Designing a minibinder against a DUF1643 protein

We begin with a 64-residue minibinder whose three helices and adjoining loops sit against a bacterial DUF1643 domain-containing protein.

The target: MYDIYSNARNDLWRFTLGKSGSRKLLTVGLNPSTATKEKSDTTVAKVEGVAKRNGFDGFVMLNLYPLRSTDFNALPFDVDAEALSENLNRIEALVADDPTSVVWAAWGESIHARSYFIAAAQELFSRLHKYGTVWQHFGTLTNSGHPRHPSRLDYSWSFSELDTHRYVQTLGT

The starting design: QEFGFSSWEDDEHMYNLFAEWMKEQGKEPSKEIFREFLKFLDQHSDHLSDEQMKKLLEEFLKQR

This is the structural model for those sequences.
């Protein structure tokens, strides 16, 4: 089903999932849920649907943190530094390989559920700045100013540029 | 449909999950009930996993 897939720890960590293409949409969610190499879920199906409707012929589902859980509130409070570092390195490598990539911020208000989600977003904005990355969000921002998560999106929405300088200020110190 | 012509394939994935879950509850799925369920989901979080949506379907069916 997906020809792009990378993992570790017997699929407990999922780093990438997607389909090859010459114009890929890079989407950054919160953490992986149930989708695997052979099995989709609603979030991945929504992301693929947005990619097809917006002129992308491939996509990569990425996350701020790679630990699989169907309930992000059940994730450990303490970060696994190896998991975080490897995940951020893989995202940066994808952008470095094609710096023209559109990167869709898609983690929702649940970014505040763990400090390492916030840290990951801040680190990605810092690391990807040198590639000229144009961060996007799909639809309006949430009431608290966060990019929306894909699981409940409306396909009729549009991409808008995320002002990462302003957004980082809303994430706090 | 709100998603236009090409959106039904991705709604088809969600509809197939919905239909499977309906049959597990001994109910016949329909596009009318699916649309009602989607409206019910809109009253909750903008970030729902498949498992959370399945539980919400069970709650939705109790209210019908």
């Amino acid at each position: 089903m997906y020809d792009i897939y990378s993992n570790a720890r017997n699929d407990l960590w999922r780093f990438t999932l997607g389909k090859s293409g010459s114009r890929k949409l890079l989407t950054v969610g919160l953490n992986p849920s149930t989708a695997t190499k052979e099995k989709s879920d609603t979030t991945v199906a929504k992301v693929e649907g947005v990619a097809k409707r917006n002129g992308f012929d491939g996509f990569v589902m990425l996350n701020l943190y790679p630990l699989r859980s169907t309930d992000f509130n059940a994730l450990p409070f303490d970060v696994d530094a190896e998991a975080l570092s490897e995940n951020l390195n893989r995202i940066e490598a994808l952008v470095a390989d094609d710096p023209t990539s559109v990167v869709w911020a898609a983690w929702g208000e649940s970014i505040h559920a763990r400090s390492y989600f916030i840290a990951a977003a801040q680190e990605l904005f810092s690391r990807l700045h040198k590639y000229g990355t144009v961060w996007q969000h799909f639809g309006t921002l949430t009431n608290s100013g966060h990019p929306r998560h894909p699981s409940r999106l409306d396909y009729s929405w549009s991409f808008s540029e995320l002002d990462t300088h302003r957004y980082v200020q809303t994430l706090g110190t | 449909q709100e998603f236009g012509f090409s959106s039904w394939e991705d709604d088809e994935h969600m509809y197939n999950l919905f239909a499977e879950w309906m049959k597990e509850q001994g109910k016949e799925p329909s596009k009318e009930i699916f649309r009602e369920f989607l409206k019910f989901l809109d009253q909750h979080s903008d970030h729902l996993s498949d498992e959370q949506m399945k539980k919400l379907l069970e709650e939705f069916l109790k209210q019908r």

The binder's first helix pairs Asp10 with target Arg53 and rests His13 against target Ser40, Asp41 and Ala45. Its second helix meets target Arg152, the following loop runs past target Arg148, His149 and Ser151, and its third helix lies on target Thr42.

All structures and binding changes here are computed predictions, not measurements. Each trial replaces binder residues in the best design so far, which we call the reference.

1. The Asp10→Ile, Asp11→Met and Asp50→Gln replacements greatly reduce predicted affinity. In the reference, Asp10 forms a salt bridge with target Arg53, and Asp50 hydrogen-bonds to target Thr42. Isoleucine cannot keep that bridge, but the variant has no reliable pose, and we cannot divide the blame.

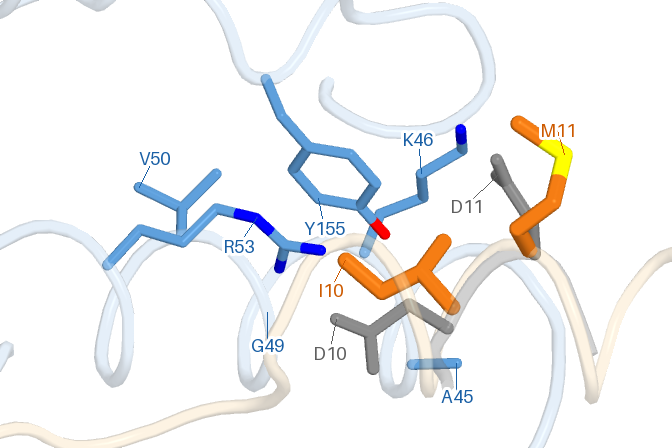
Asp10→Ile and Asp11→Met are overlaid on the earlier pose, with old side chains gray, new ones orange, and target residues, including Lys46, Arg53 and Tyr155, blue. Dashes in these pictures mark polar contacts in a single prediction; the text follows the consensus of the predictions, so the two can differ.

2. Ser7→Glu with His47→Asn and Asp50→Asn is worth a look, because it severely impairs modelled binding. The original His47 lies against target Leu30, Phe72 and His149, hydrogen-bonding to the last. The smaller asparagine may fill this space poorly, though the new placement is uncertain and Asp50's carboxylate is gone too.

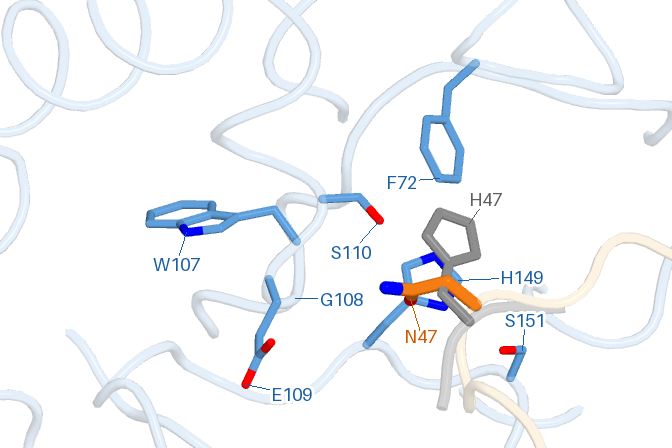
His47→Asn is laid onto the earlier pose, near target Phe72, Trp107 and His149.

3. Trp8→Ala with Glu51→Asn is predicted to be detrimental relative to the reference. Glu51 normally leans on target Thr70, while Trp8 makes no lasting contact with the target. Shorter reach or a disturbed binder fold could be responsible, but there is no dependable pose to check.

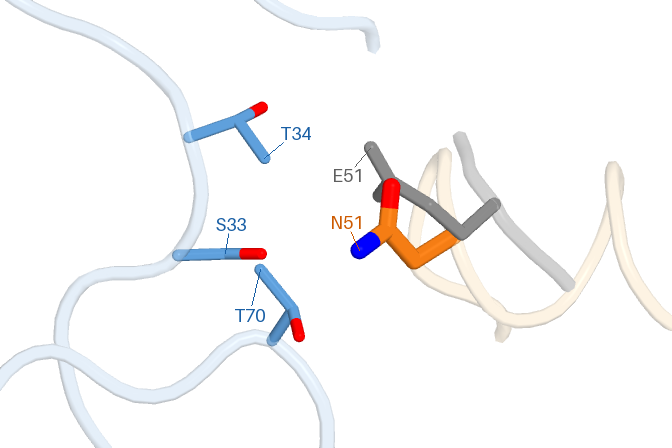
Glu51→Asn appears with target Ser33, Thr34 and Thr70.

4. The Asp50→His and Met53→Leu replacements sharply lower predicted affinity. Both original residues meet target Thr42: Asp50 bonds to its backbone and side chain, and Met53 presses against it. A ring and a branched chain may fit this spot less well, although the variant cannot be placed with confidence.

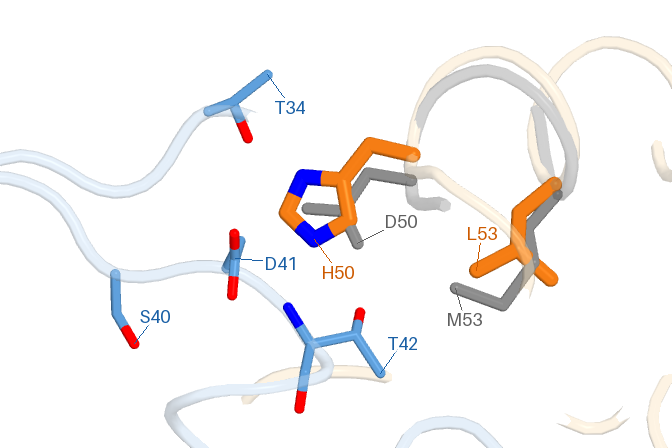
Asp50→His and Met53→Leu are overlaid on the earlier pose, beside target Asp41 and Thr42.

5. Ser7→Val, Asp42→Gln and His47→Ser deserve a look, because together they weaken computed binding. The reference has a salt bridge from Asp42 to target Arg152 and the His47 ring against target His149. Losing the charge or the ring is a plausible cause, with the new contacts unresolved.

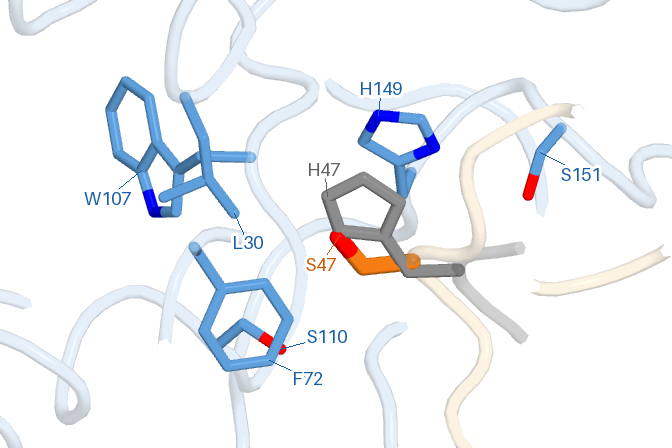
His47→Ser is shown among target Leu30, Phe72 and His149.

6. Leu38→Gln with Asp46→Glu and Asp50→Lys is expected to be unfavorable for binding. Beforehand, Leu38's backbone bonds to target Arg152, and Asp46 pairs with target Arg148. Lengthening that acid may strain the pairing, and lysine is a poor mimic of Asp50 at target Thr42. No trustworthy pose emerges to test either idea.

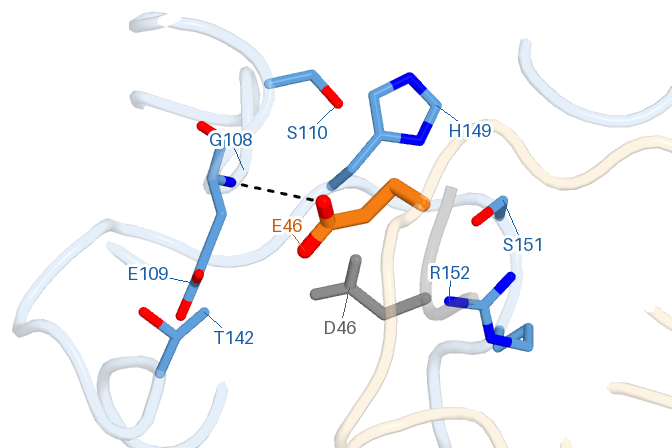
Asp46→Glu appears with target His149, Ser151 and Arg152.

7. The Asp42→Met and His47→Met replacements reduce predicted affinity. Methionine offers nonpolar bulk, but reproduces neither the salt bridge to target Arg152 nor histidine's hydrogen bond to target His149. The pose is unsettled, so we can only infer that polar chemistry matters at one or both positions.

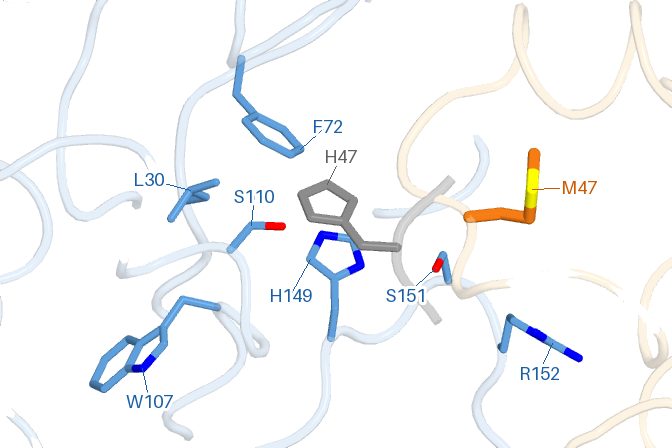
His47→Met is drawn near target Leu30, Phe72 and His149.

8. Asp11→Gln merits attention, because it impairs modelled binding. Asp11 only grazes target Lys46 and Tyr155 in the reference, and the variant has no reliable pose. Such faint contacts do not explain the loss.

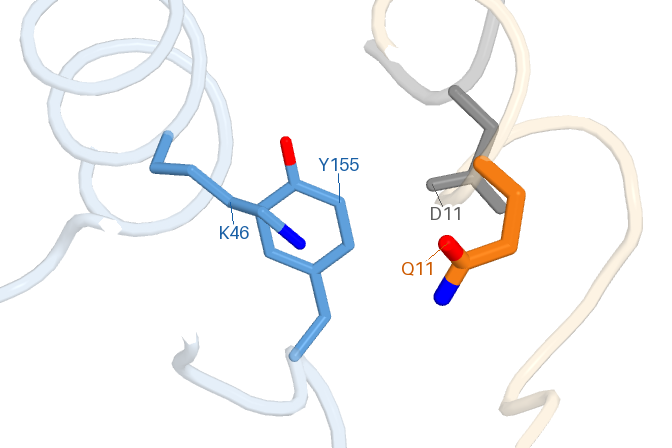
Asp11→Gln is shown with target Lys46 and Tyr155.

9. Asp10→Ile, Asp46→Glu and Leu48→Ile are together predicted to harm binding. The original acids pair with target Arg53 and Arg148 respectively, and Leu48 rests on target Arg152. Removing one charge, shifting another and moving a side-chain branch could each cost something, but the resulting arrangement is uncertain.

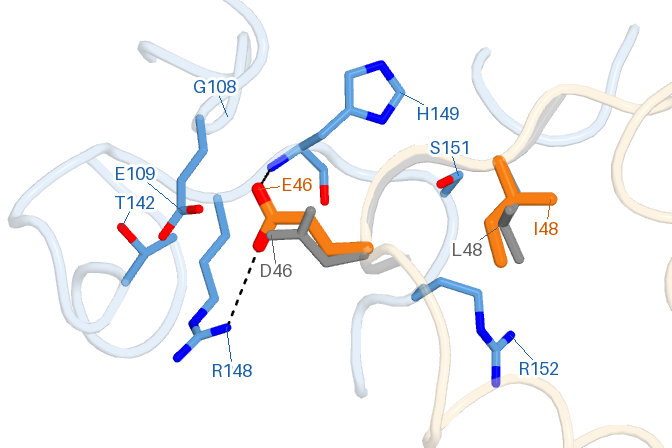
Asp46→Glu and Leu48→Ile appear beside target Arg148, Ser151 and Arg152.

10. The His13→Tyr and Met14→Leu replacements greatly enhance predicted affinity. Tyr13 keeps histidine's contacts with target Ser40, Asp41 and Ala45, adds Thr42, and hydrogen-bonds to the Ser40 backbone. Leu14, like the methionine before it, only brushes the target. The contacts point toward tyrosine's larger ring and hydroxyl, though neither replacement is tested alone. Both enter the new reference.

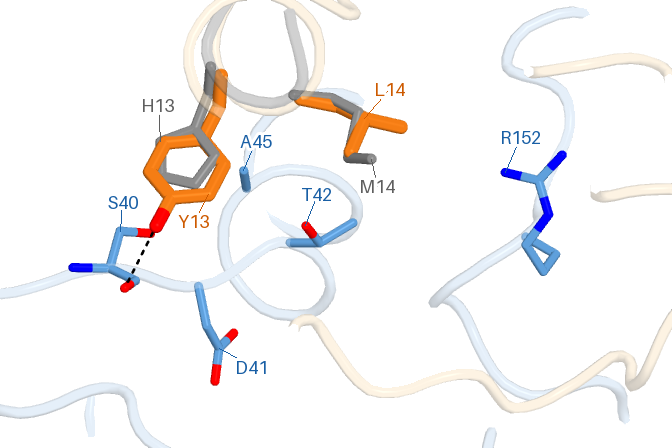
His13→Tyr and Met14→Leu are shown with target Ser40, Asp41, Thr42, Ala45 and Arg152.

11. Tyr13→Ser with Leu41→Phe and Asp50→Tyr is worth examining, because it badly weakens computed binding. Serine lacks the ring that covers target Ser40 through Thr42, while bulky rings displace Leu41 at target Arg152 and Asp50 at target Thr42. Without a dependable pose, both lost packing and crowding remain possible.

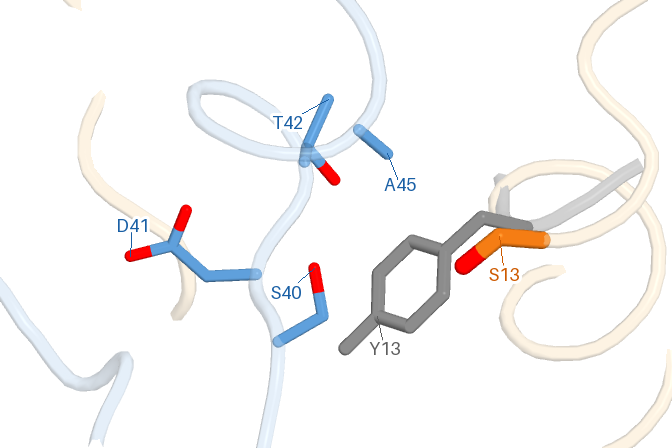
Tyr13→Ser is laid onto the earlier pose, by target Ser40, Asp41, Thr42 and Ala45.

12. Tyr13→Arg is predicted to be strongly detrimental. We might expect arginine to suit the nearby target Asp41, yet the variant finds no convincing placement. This patch seems to prefer tyrosine's broad ring and its bond to target Ser40 over a flexible, positive side chain.

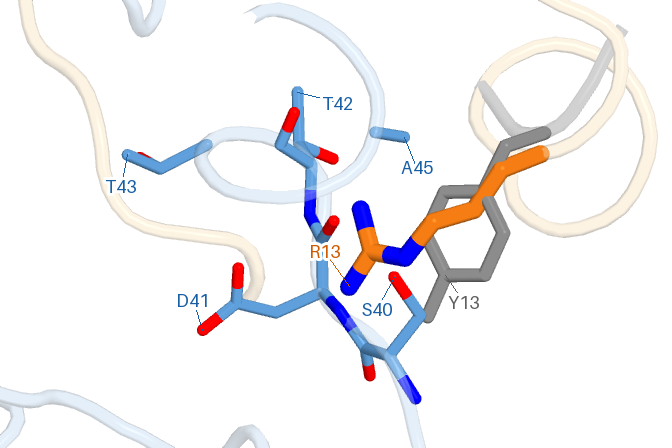
Tyr13→Arg is overlaid on the earlier pose, near target Ser40, Asp41 and Thr42.

13. The Asp42→Glu replacement lowers predicted affinity. The charge is unchanged, but the salt bridge to target Arg152 fades to a glancing touch. That arginine also trades a backbone hydrogen bond from binder Leu38 for one from binder Leu41, whose packing it loses. One extra methylene apparently misplaces the carboxylate.

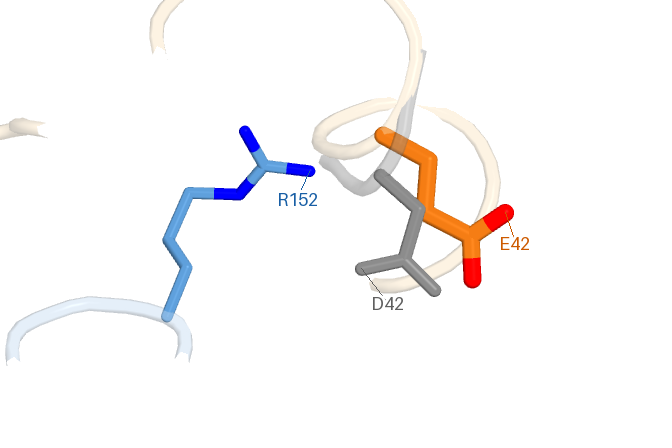
Asp42→Glu is drawn with target Arg152.

14. Asp11→Ala, Leu17→Tyr and Asp46→Met deserve attention, because together they severely impair modelled binding. In the current reference, Asp11 forms a salt bridge with target Lys46, as Asp46 does with target Arg148. Both charges disappear, and tyrosine adds bulk where Leu17 skims target Thr42. Any of these could contribute, and the pose is unresolved.

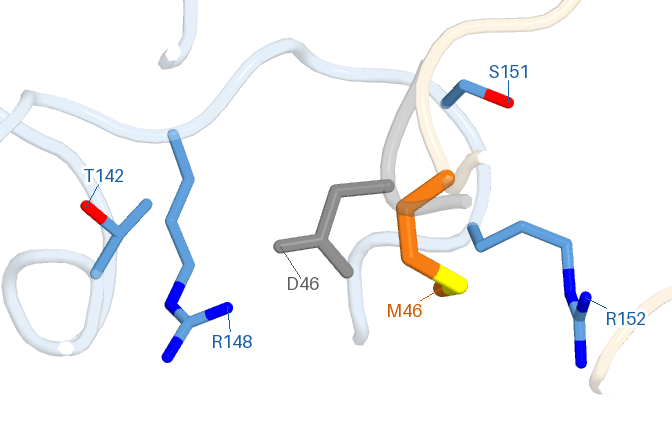
Asp46→Met appears with target Arg148, Ser151 and Arg152.

15. Asp11→Asn is expected to benefit binding relative to the reference. The salt bridge to target Lys46 becomes a hydrogen bond, so charge seems dispensable here. Glutamine's loss in trial 8 hints that short length matters, although that comparison uses a different reference. We carry Asn11 forward.

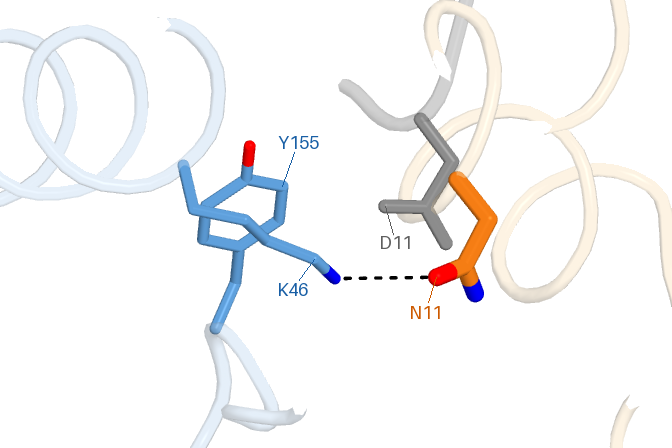
Asp11→Asn is shown with target Lys46 and Tyr155.

16. The His47→Gln and Met53→Ile replacements greatly reduce predicted affinity. Gln47 still touches target Phe72 and His149, but loses the hydrogen bond to the latter and the contact with target Leu30. Ile53 scarcely reaches target Thr42, and contacts around target Arg152 rearrange. Loosening several places at once may explain the drop.

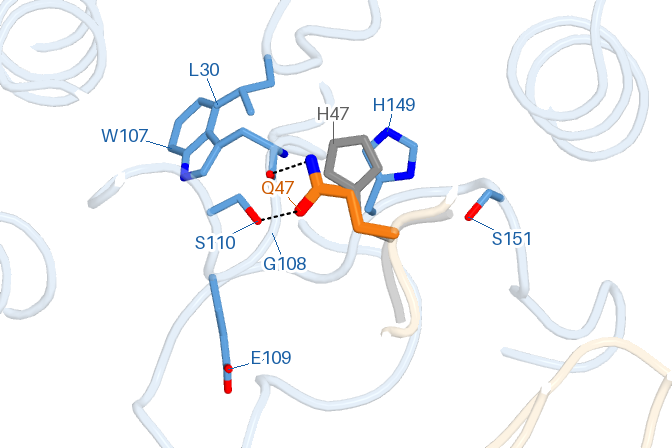
His47→Gln appears among target Leu30, Trp107, Ser110 and His149.

17. His47→Gln alone is worth a look, because it weakens computed binding. Glutamine gains a hydrogen bond to target Ser110, which apparently does not repay the lost bond to target His149 and lost packing on target Leu30 and Phe72. The drop is smaller than in trial 16, suggesting that Ile53 adds a cost there.

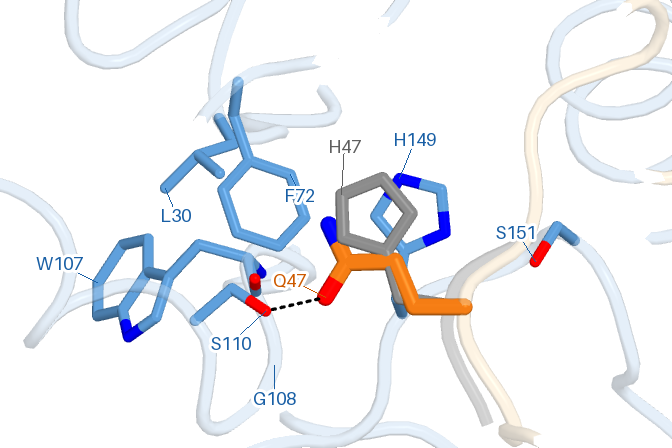
His47→Gln is drawn with target Leu30, Phe72, Ser110 and His149.

18. His44→Lys is predicted to be detrimental to binding. Neither residue at this position in the binder's second helix touches the target consistently, so the contacts leave the result unexplained.

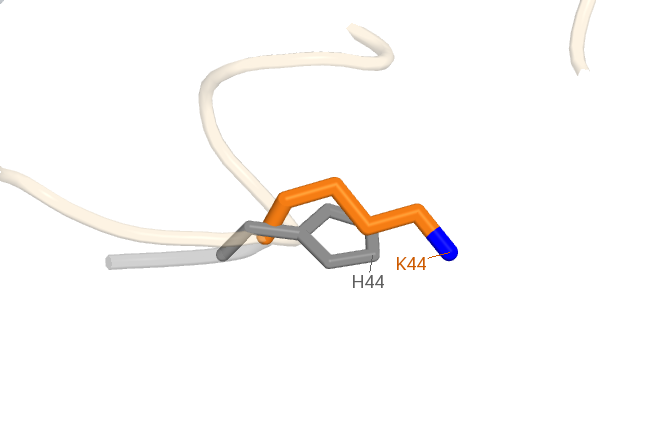
His44→Lys is shown with no target residue close enough to draw.

19. The Phe5→Gly, Ala19→Glu and His47→Gln replacements enhance predicted affinity. Gln47 now hydrogen-bonds to target Ser110 and the backbone of target Trp107, while staying against His149. Gly5, unlike the phenylalanine, grazes target Leu153 and Asp154, and binder Gly4 gains a backbone-to-backbone bond with target Arg152. Position 19 makes no persistent contact either way. Binder Asp10 loses its bridge to target Arg53, and binder Leu38 its bond to target Arg152. Since Gln47 alone is unfavorable, context matters, perhaps through a more flexible loop at Gly5. All three are kept.

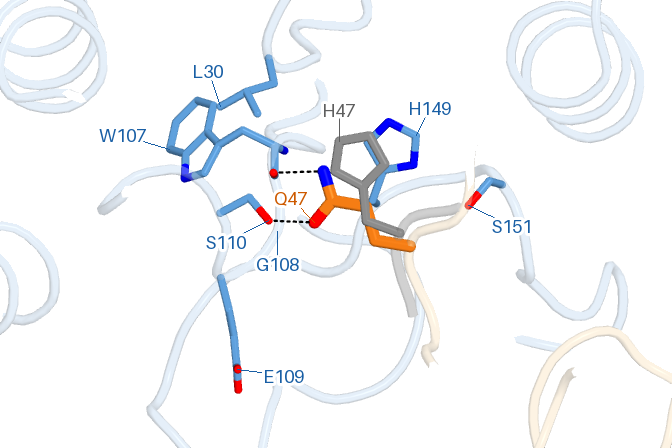
His47→Gln is shown beside target Trp107, Ser110 and His149.

That last variant is the best overall, with a confidently modelled interface and predicted binding far better than the start. It carries Phe5→Gly, Asp11→Asn, His13→Tyr, Met14→Leu, Ala19→Glu and His47→Gln.

The final design: QEFGGSSWEDNEYLYNLFEEWMKEQGKEPSKEIFREFLKFLDQHSDQLSDEQMKKLLEEFLKQR

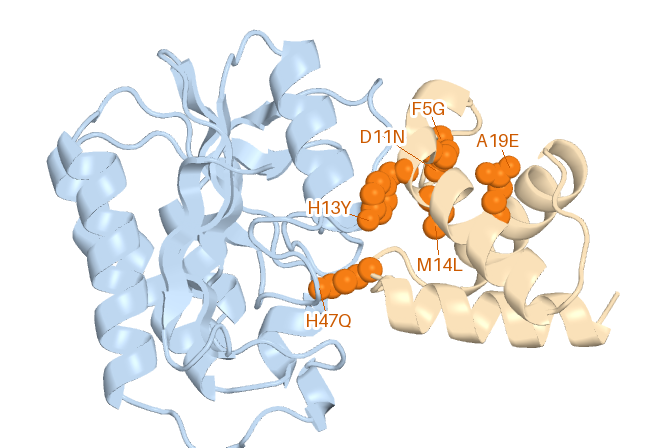
The final complex shows the target in pale blue and the binder in pale orange, with side chains that differ from the start as orange spheres.

So what does this target want? Around target Ser40 to Ala45, the predictions favor an aromatic ring that can also hydrogen-bond, as binder Tyr13 does, with Leu14 beside it. They also favor keeping the short acid Asp50 and the unbranched Met53 against target Thr42, though neither is ever replaced alone. Binder Ser49 and Glu51 supply hydrogen bonds to target Thr70.

Along the target's basic loop, the predictions favor short acids: binder Asp42 for target Arg152 and, on less direct evidence, binder Asp46 for target Arg148. Binder Phe3 and Leu41 add nonpolar packing, while Gly4 and Leu48 bond through their backbones. Binder position 11 does best with a small amide, and position 47 with histidine, unless glutamine arrives alongside Gly5 and Glu19.

The predictions argue against lengthening binder Asp42, putting arginine at 13 or lysine at 44, and swapping the interface acids for nonpolar or bulky side chains. Here they favor the right reach and shape as well as a matching charge.